Design review of a nanobody against very short patch repair endonuclease

The surface this nanobody covers on very short patch repair endonuclease, a bacterial DNA repair enzyme, is mostly helical and has a loop along one side. It brings together residues from near both ends of the target chain.

Target sequence: MADIFTKKKRSQIMASISGKETKQEIAVRSFLFSRGFRFRKNVETLPGKPDIVLPKYKAVIFVNGCFWHGHNCKKAARPTSNTEFWNTKISGNMERDSRVESELKQSGWKVFTVWNCELNNKQRFDDTINNLIANLNS

Starting nanobody sequence: QVQLQESGGGLVQAGGSLRLSCAASGTLSDDYGIGWYRQAPGKEREFVATITLLGYTFYADSVKGRFTISRDNAKNTVYLQMNSLKPEDTAVYYCAVIDYSRSRIDYWGQGTQVTVSS

Here is the predicted structure of the unmutated complex.
């Protein structure tokens, strides 16, 4: 059986989701920059290559997609077809997320996670990031 | 290479309005945004407003509710609508290209003067 069509469809779904999440990640960086924070992206030596690294606060921020990282919310509803494929992929991400968080904390980093469902409108976005900023010194 | 052209500055009475324009030439990657900064005489340059490719907007507290940033993708132009202007808004206004990956400003415009008389 040729899985090319199923593989193509899965790749298209992944690409669409990743594109949206990348733009929300950039919006978080934009907010932080506008408030005077300075940060780094793609620090290769840190576990999990956190989306945002704030060395001044010894803090990292992950901007996680609810679907891909298995968030317990309405936006993490899983597809009804190819369930074994999706469950394996999501479970692998969740296991990696847990390991990465432990490694970072063991190295003295504060680890913050922001979920895409918390960023889906202006009010929720502002509340979420302002709360995160308030906790950077804790 | 990106070039920025500001326009729309001038003299206005307190309570008045102005609309600034920043036309960008060249290509901006997804990690870039365009924002407005201002510098009053004897003060440091300060953030005013920014807009991302997704249309998220952020404002300094001092201008929130009075200023509106917007983008016309067809013209590759960012606008700053400034309403209810106060004398403390008097400054040179700069358009800037912000690299959110490197957390820095890559390009500044040459600036446009806004003067608000009482």
């Amino acid at each position: 059986m040729a899985d090319i069509f199923t593989k193509k469809k899965r790749s298209q779904i992944m690409a669409s989701i990743s594109g949206k999440e990348t733009k929300q990640e950039i919006a978080v960086r934009s907010f932080l920059f506008s408030r005077g924070f300075r940060f780094r992206k793609n620090v290769e030596t840190l576990p999990g290559k956190p989306d945002i690294v704030l060395p001044k606060y010894k803090a990292v921020i992950f901007v996680n997609g609810c679907f891909w990282h298995g968030h317990n919310c309405k936006k993490a509803a899983r597809p009804t077809s190819n369930t074994e494929f999706w469950n394996t992929k999501i479970s692998g991400n969740m296991e990696r997320d847990s390991r990465v968080e432990s490694e970072l904390k063991q190295s003295g980093w504060k680890v913050f996670t922001v979920w895409n469902c918390e960023l889906n409108n202006k009010q929720r976005f502002d509340d979420t990031i302002n709360n995160l900023i308030a906790n950077l010194n804790s | 290479q990106v070039q920025l052209q500001e326009s729309g500055g001038g003299l206005v009475q307190a309570g008045g309005s102005l609309r600034l324009s920043c036309a960008a030439s060249g290509t901006l990657s997804d990690d870039y945004g365009i924002g407005w900064y201002r510098q009053a005489p004897g003060k440091e340059r300060e953030f005013v407003a920014t807009i991302t490719l997704l249309g998220y907007t952020f404002y300094a507290d001092s201008v929130k509710g009075r200023f509106t940033i917007s983008r016309d993708n067809a013209k590759n132009t960012v606008y700053l609508q400034m309403n209810s202007l106060k004398p403390e808004d008097t400054a040179v206004y700069y358009c800037a290209v912000i690299d959110y990956s490197r957390s820095r400003i890559d390009y500044w415009g040459q600036g446009t003067q806004v003067t608000v008389s009482s």

All structures and effects here are computed rather than measured, and each effect rests on how a structure prediction model rates the interface. Numbering runs sequentially along each chain and follows no antibody scheme. Each mutant is made from the running best and compared with it. At first this is the starting design, which the model cannot place on the target with confidence.

According to the structural model, changing serine 103 to threonine in CDR3, the binder's third recognition loop, decreases predicted binding. The swap keeps the hydroxyl and adds a methyl branch. Neither version has a reliable placement, so contacts cannot explain the loss.

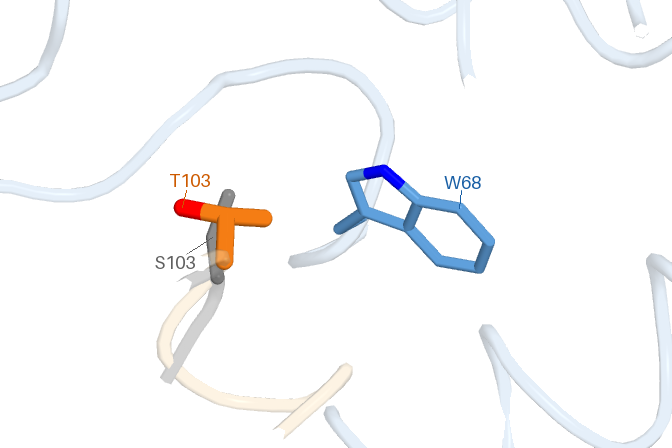
Serine 103 to threonine near target Trp68, with the old binder laid onto the new pose, the old side chain gray, the new one orange and the target blue. The close-ups each come from a single predicted structure, whose polar contacts are dashed; only those that persist from model to model count as bonds in the text.

The serine 103 to proline mutant is predicted to bind more weakly than the running best. Proline removes the hydroxyl and restricts the CDR3 backbone. Either could matter, but the complex remains too uncertain to tell, and serine stays.

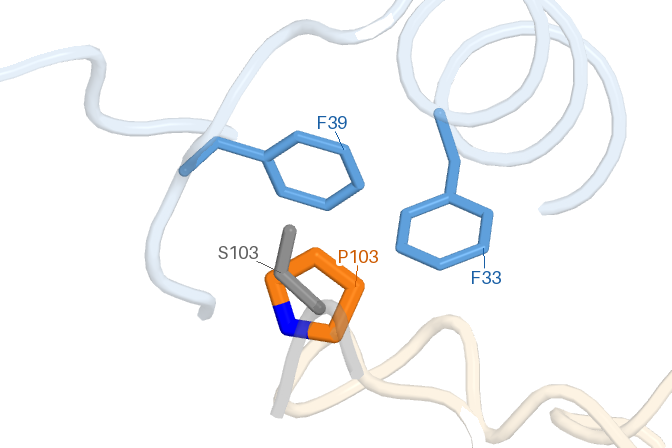
Serine 103 to proline near target Phe33 and Phe39, with the old binder laid onto the new pose.

After the swap of isoleucine 98 to proline, also in CDR3, the predicted affinity is lower. A branched hydrophobic side chain gives way to a small ring that may distort the loop, though there are no dependable contacts to confirm this.

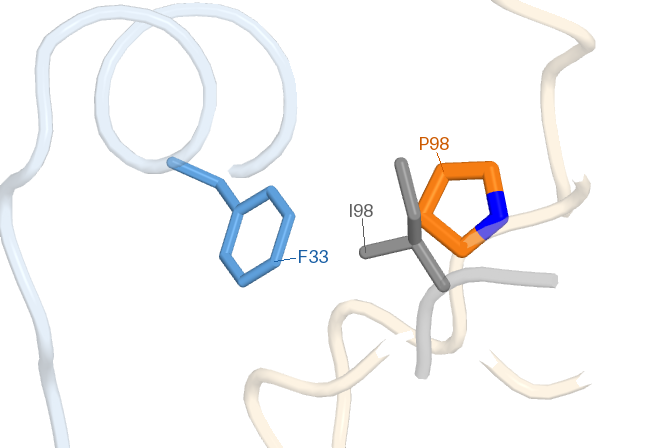
Isoleucine 98 to proline beside target Phe33.

Changing threonine 50 to tyrosine in CDR2 reduces modelled binding. The much larger side chain may be hard to accommodate, but with the binder's position unresolved before and after, the cause stays open.

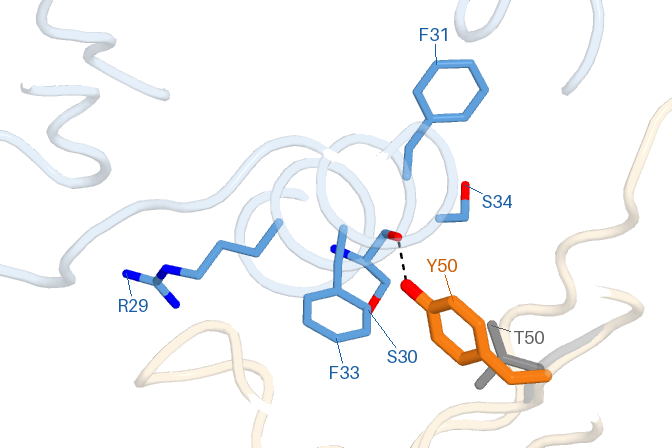
Threonine 50 to tyrosine near target Ser30, Phe33 and Ser34, with the old binder laid onto the new pose.

The isoleucine 105 to tyrosine mutant is expected to bind less well than the running best. An aromatic ring at this CDR3 position does not settle the binder on the target, and no contact accounts for the decline.

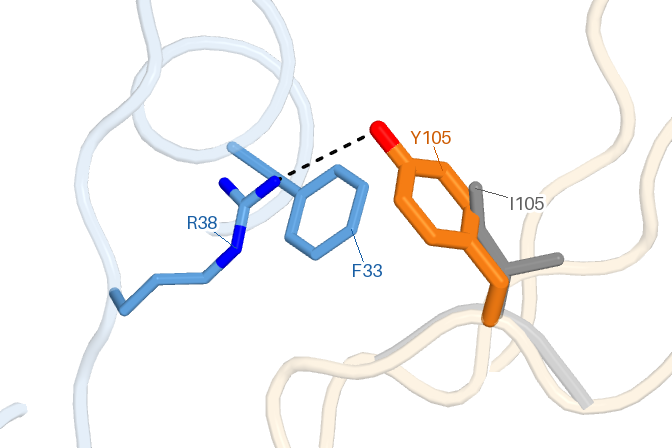
Isoleucine 105 to tyrosine beside target Phe33 and Arg38.

After leucine 54 is changed to proline in CDR2, the computed affinity is lower. Proline offers less hydrophobic reach and less backbone freedom, although the placement is again too doubtful to blame either. The starting design remains the running best.

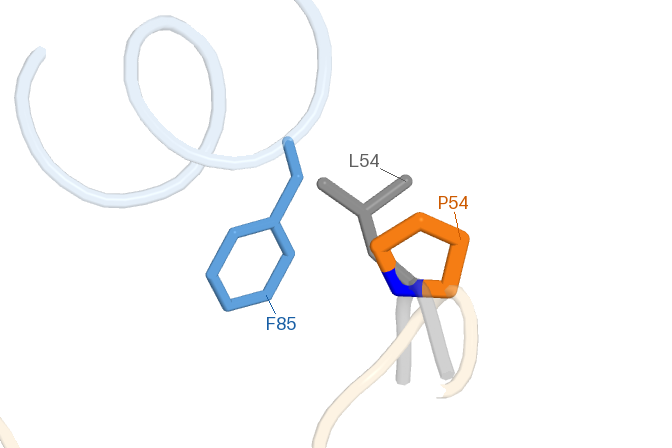
Leucine 54 to proline near target Phe85, with the old binder laid onto the new pose.

According to the model, changing leucine 54 to tyrosine greatly increases predicted binding. The binder now takes up a credible position, with Tyr54 resting against target Lys23 and Ile26. A broad ring plausibly covers the lysine's hydrocarbon stem and the isoleucine better than leucine or proline can, while its hydroxyl tolerates water. This mutant becomes the running best.

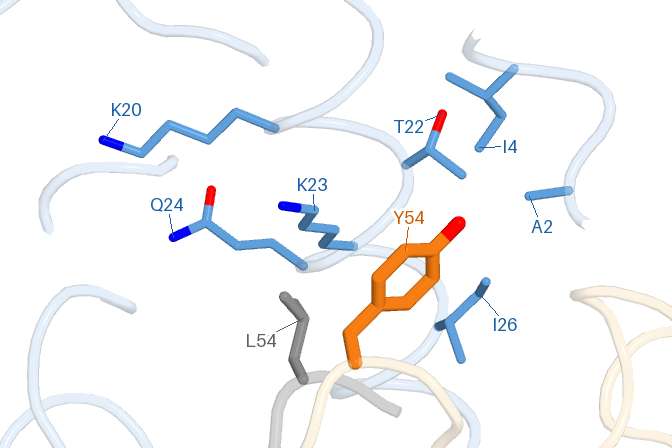
Leucine 54 to tyrosine among target residues including Thr22, Lys23, Gln24 and Ile26.

The phenylalanine 58 to arginine mutant is expected to bind far more weakly than the running best. Binder Phe58, in CDR2, lies against target Ala27, Ser30, Phe31 and Phe125, and with arginine the model no longer finds a convincing complex. The likely reason is that this largely nonpolar patch cannot compensate for burying a charge.

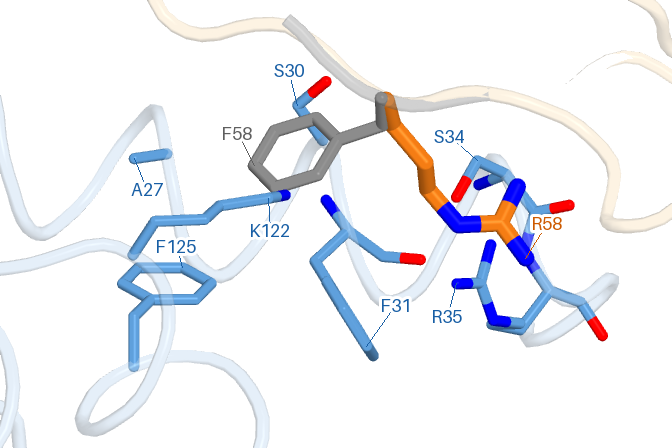
Phenylalanine 58 to arginine, laid onto the earlier design's pose, near target Ala27, Ser30, Phe31 and Phe125.

After the swap of serine 101 to glutamate in CDR3, the predicted affinity is about the same. Serine only grazes target Arg40 and Lys41, whereas glutamate lies against Lys41. A close approach of like charges, binder Lys64 and target Arg35, also disappears. These changes look helpful but bring no clear gain, so serine is kept.

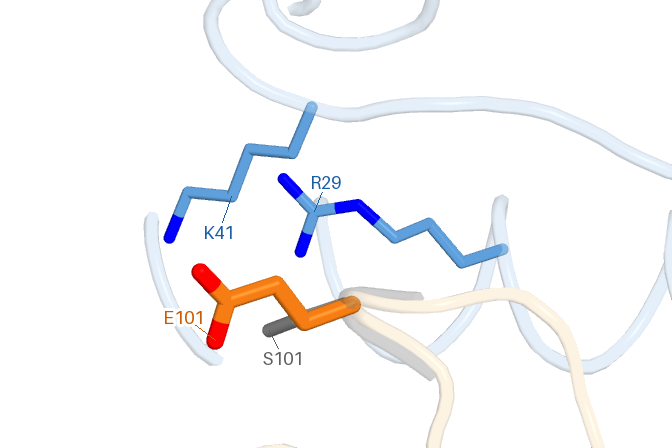
Serine 101 to glutamate beside target Arg29 and Lys41.

The model indicates that changing serine 103 to glutamine sharply decreases predicted binding. In the running best, Ser103 nestles against target loop residues Arg38 and Phe39 and hydrogen bonds to the Phe39 backbone. With glutamine the placement becomes unreliable. The site seems to need a small side chain with a hydroxyl at short reach, which would also fit the earlier losses with threonine and proline.

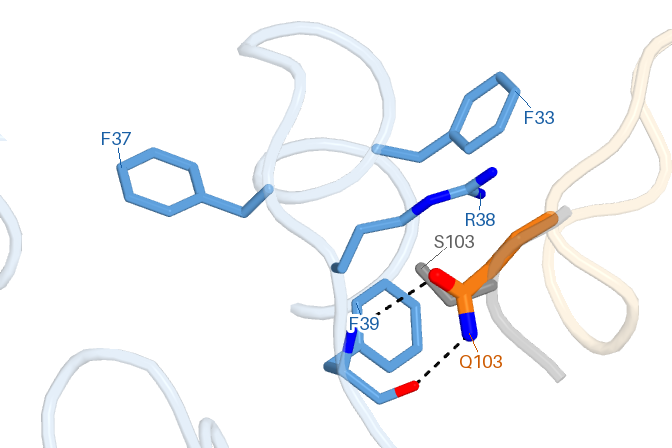
Serine 103 to glutamine beside target Phe33, Phe37, Arg38 and Phe39.

The phenylalanine 58 to tryptophan mutant is predicted to bind more strongly than the running best. Trp58 keeps the contacts with target Ser30, Phe31 and Phe125, gives up Ala27, reaches Ser34 and Lys122, and hydrogen bonds to Ser30. Elsewhere, binder Tyr100 loses its own hydrogen bond to that serine, binder Ser103 gains contact with target Phe33, and binder Lys64 is no longer close to target Arg35. Unlike arginine, tryptophan preserves an aromatic face while adding a hydrogen bond donor, which probably suits a nonpolar patch bordered by serines. It is carried forward with Tyr54.

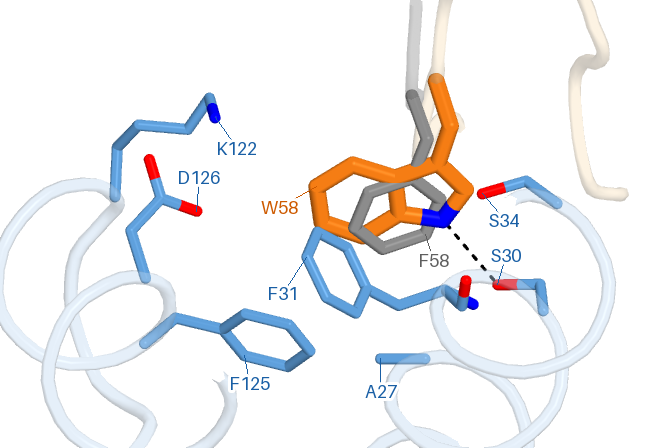
Phenylalanine 58 to tryptophan among target Ser30, Phe31, Ser34, Lys122 and Phe125.

When serine 101 to glutamate is repeated on this new background, the modelled affinity is essentially unchanged. Slight contact with target Arg29 and Lys41 gives way to firmer contact with Lys41. Surrounding water may blunt the benefit of bringing opposite charges together, and the swap is not kept.

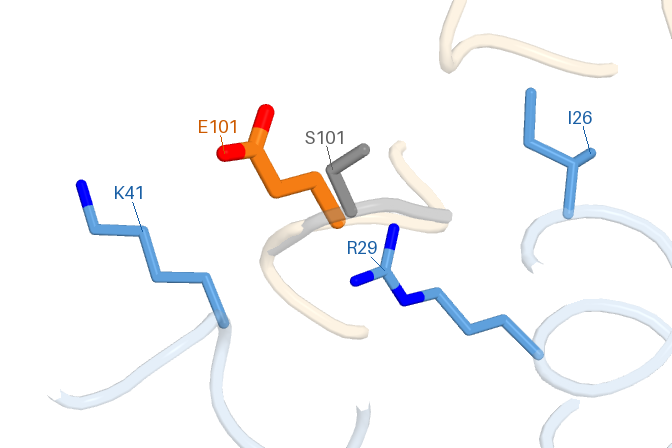
Serine 101 to glutamate beside target Ile26, Arg29 and Lys41.

According to the model, changing aspartate 31 to tryptophan in CDR1 greatly decreases predicted binding. Asp31 only brushes target Ile26, yet the mutant has no trustworthy placement. So light a contact does not explain the loss. The ring may be too bulky, or the negative charge may be useful near the target's basic residues.

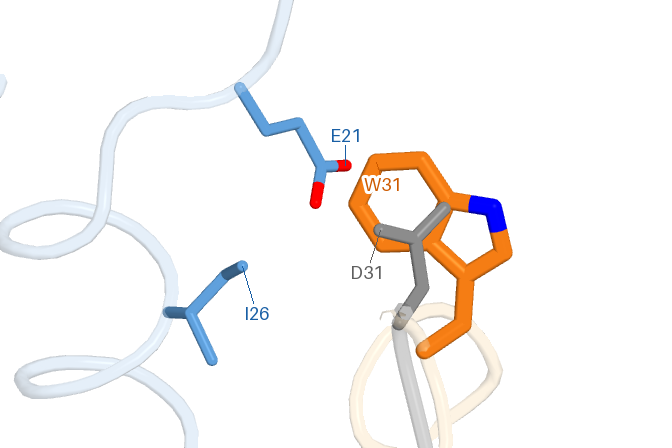
Aspartate 31 to tryptophan beside target Glu21 and Ile26.

The serine 101 to arginine mutant is predicted to show much weaker binding than the running best. Serine skims target Arg29 and Lys41, and arginine keeps only a faint contact with Lys41. As the contacts change so little, repulsion from these positive neighbors is the likelier cause, consistent with glutamate being tolerated here.

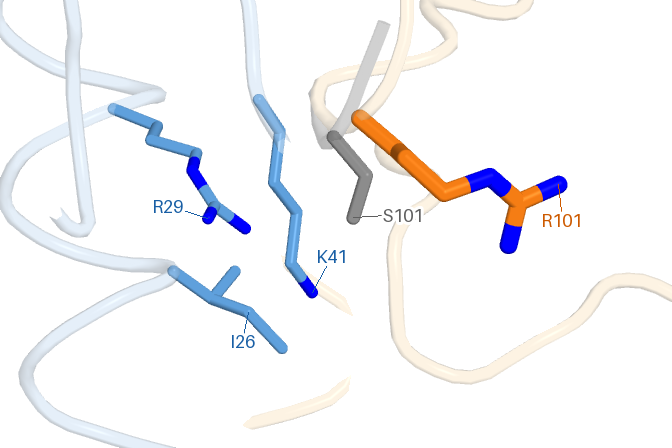
Serine 101 to arginine beside target Ile26, Arg29 and Lys41.

After the swap of tyrosine 56 to lysine in CDR2, the expected affinity is far lower. Tyr56 leans on target Lys23 and Ala27, and with lysine the binder loses its defined position. The swap both removes a flat packing surface and brings a positive charge toward a target lysine, and either could be responsible.

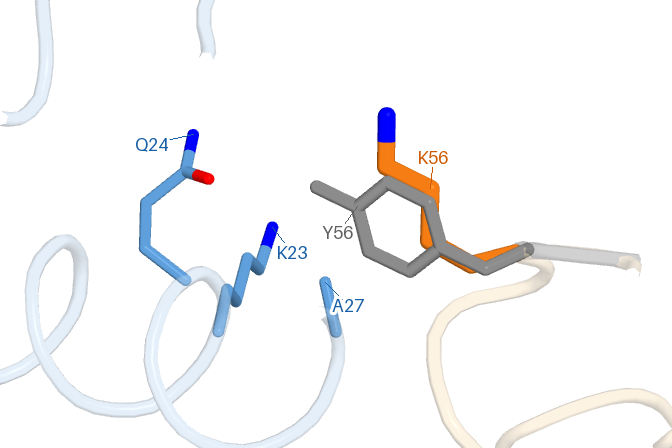
Tyrosine 56 to lysine beside target Lys23, Gln24 and Ala27.

Changing tyrosine 100 to glutamate in CDR3 severely weakens modelled binding. Tyr100 spans target Ile26, Arg29, Ser30 and Phe33 along one face of the helix, while the mutant cannot be placed with any assurance. A negative charge that might pair with Arg29 is apparently no substitute for the ring's coverage.

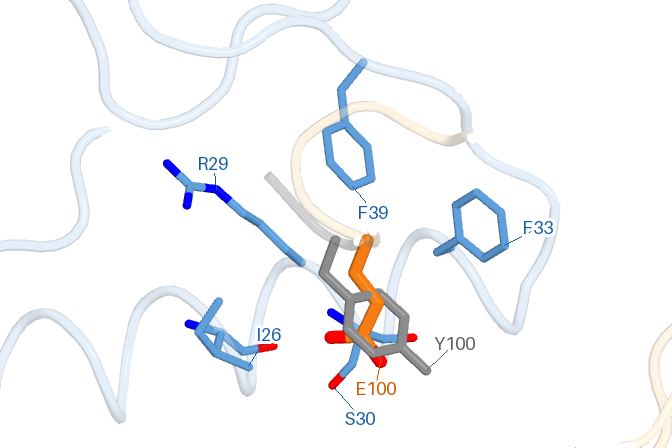
Tyrosine 100 to glutamate, laid onto the earlier design's pose, near target Ile26, Arg29, Ser30 and Phe33.

The aspartate 30 to methionine mutant is expected to bind more strongly than the running best. Binder Asp30, in CDR1, has no consistent contact with the target, and methionine only just reaches target Ile26. That hardly explains the gain, which could reflect the removal of a charge or a small adjustment of the loop. The swap is kept.

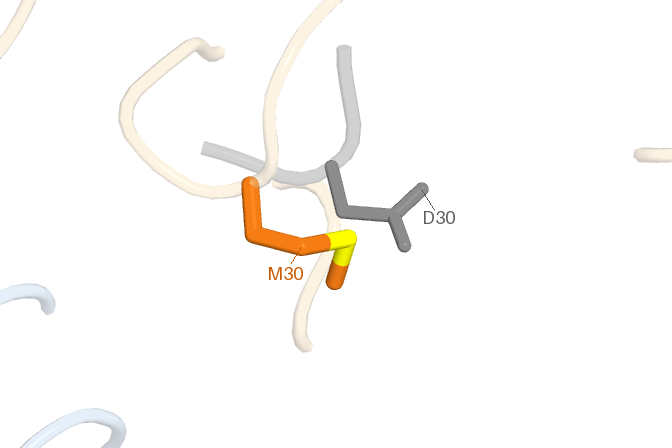
Aspartate 30 to methionine, with no target residue close enough to be drawn.

The best design overall combines leucine 54 to tyrosine, phenylalanine 58 to tryptophan and aspartate 30 to methionine. Its predicted binding is far better than that of the starting design, though confidence in its interface is only moderate.

Final sequence: QVQLQESGGGLVQAGGSLRLSCAASGTLSMDYGIGWYRQAPGKEREFVATITLYGYTWYADSVKGRFTISRDNAKNTVYLQMNSLKPEDTAVYYCAVIDYSRSRIDYWGQGTQVTVSS

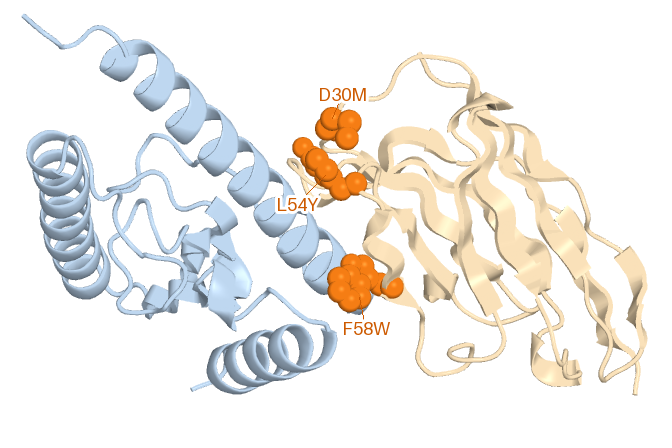
The whole final complex, with the target pale blue, the binder pale orange and the side chains that differ from the start as orange spheres.

Against this target, the predictions favor aromatic side chains spread along the helical surface. Binder Tyr54 covers target Lys23 and Ile26, binder Tyr56 covers Lys23 and Ala27, and binder Tyr100 lies along the helix from Ile26 to Phe33. At binder position 58, tryptophan is preferred to phenylalanine, meeting target Phe31 and Phe125 while hydrogen bonding to Ser30. In support, binder Ile98 and Ile105 sit against target Phe33. Binder Thr52 meets target Ile26 and framework Phe47 meets target Ser34, but both positions are untested.

Toward the target's basic loop, the predictions favor small or acidic residues. Serine is the best residue tried at binder position 103, where it bonds to the target backbone. Binder Asp31 is worth keeping, and in the final design it forms a salt bridge with target Lys41 and rests against Ile26. Binder position 101 accepts serine or glutamate equally. At the margin of the interface, binder position 30 does better with methionine than with aspartate, for reasons that remain unclear.

The predictions argue against charged replacements for the rings at binder positions 56, 58 and 100, arginine at 101, tryptophan at 31 and larger side chains at 103. Proline at 54, 98 or 103 and tyrosine at 50 or 105 are also disfavored, although that evidence comes from designs with no reliable position on the target.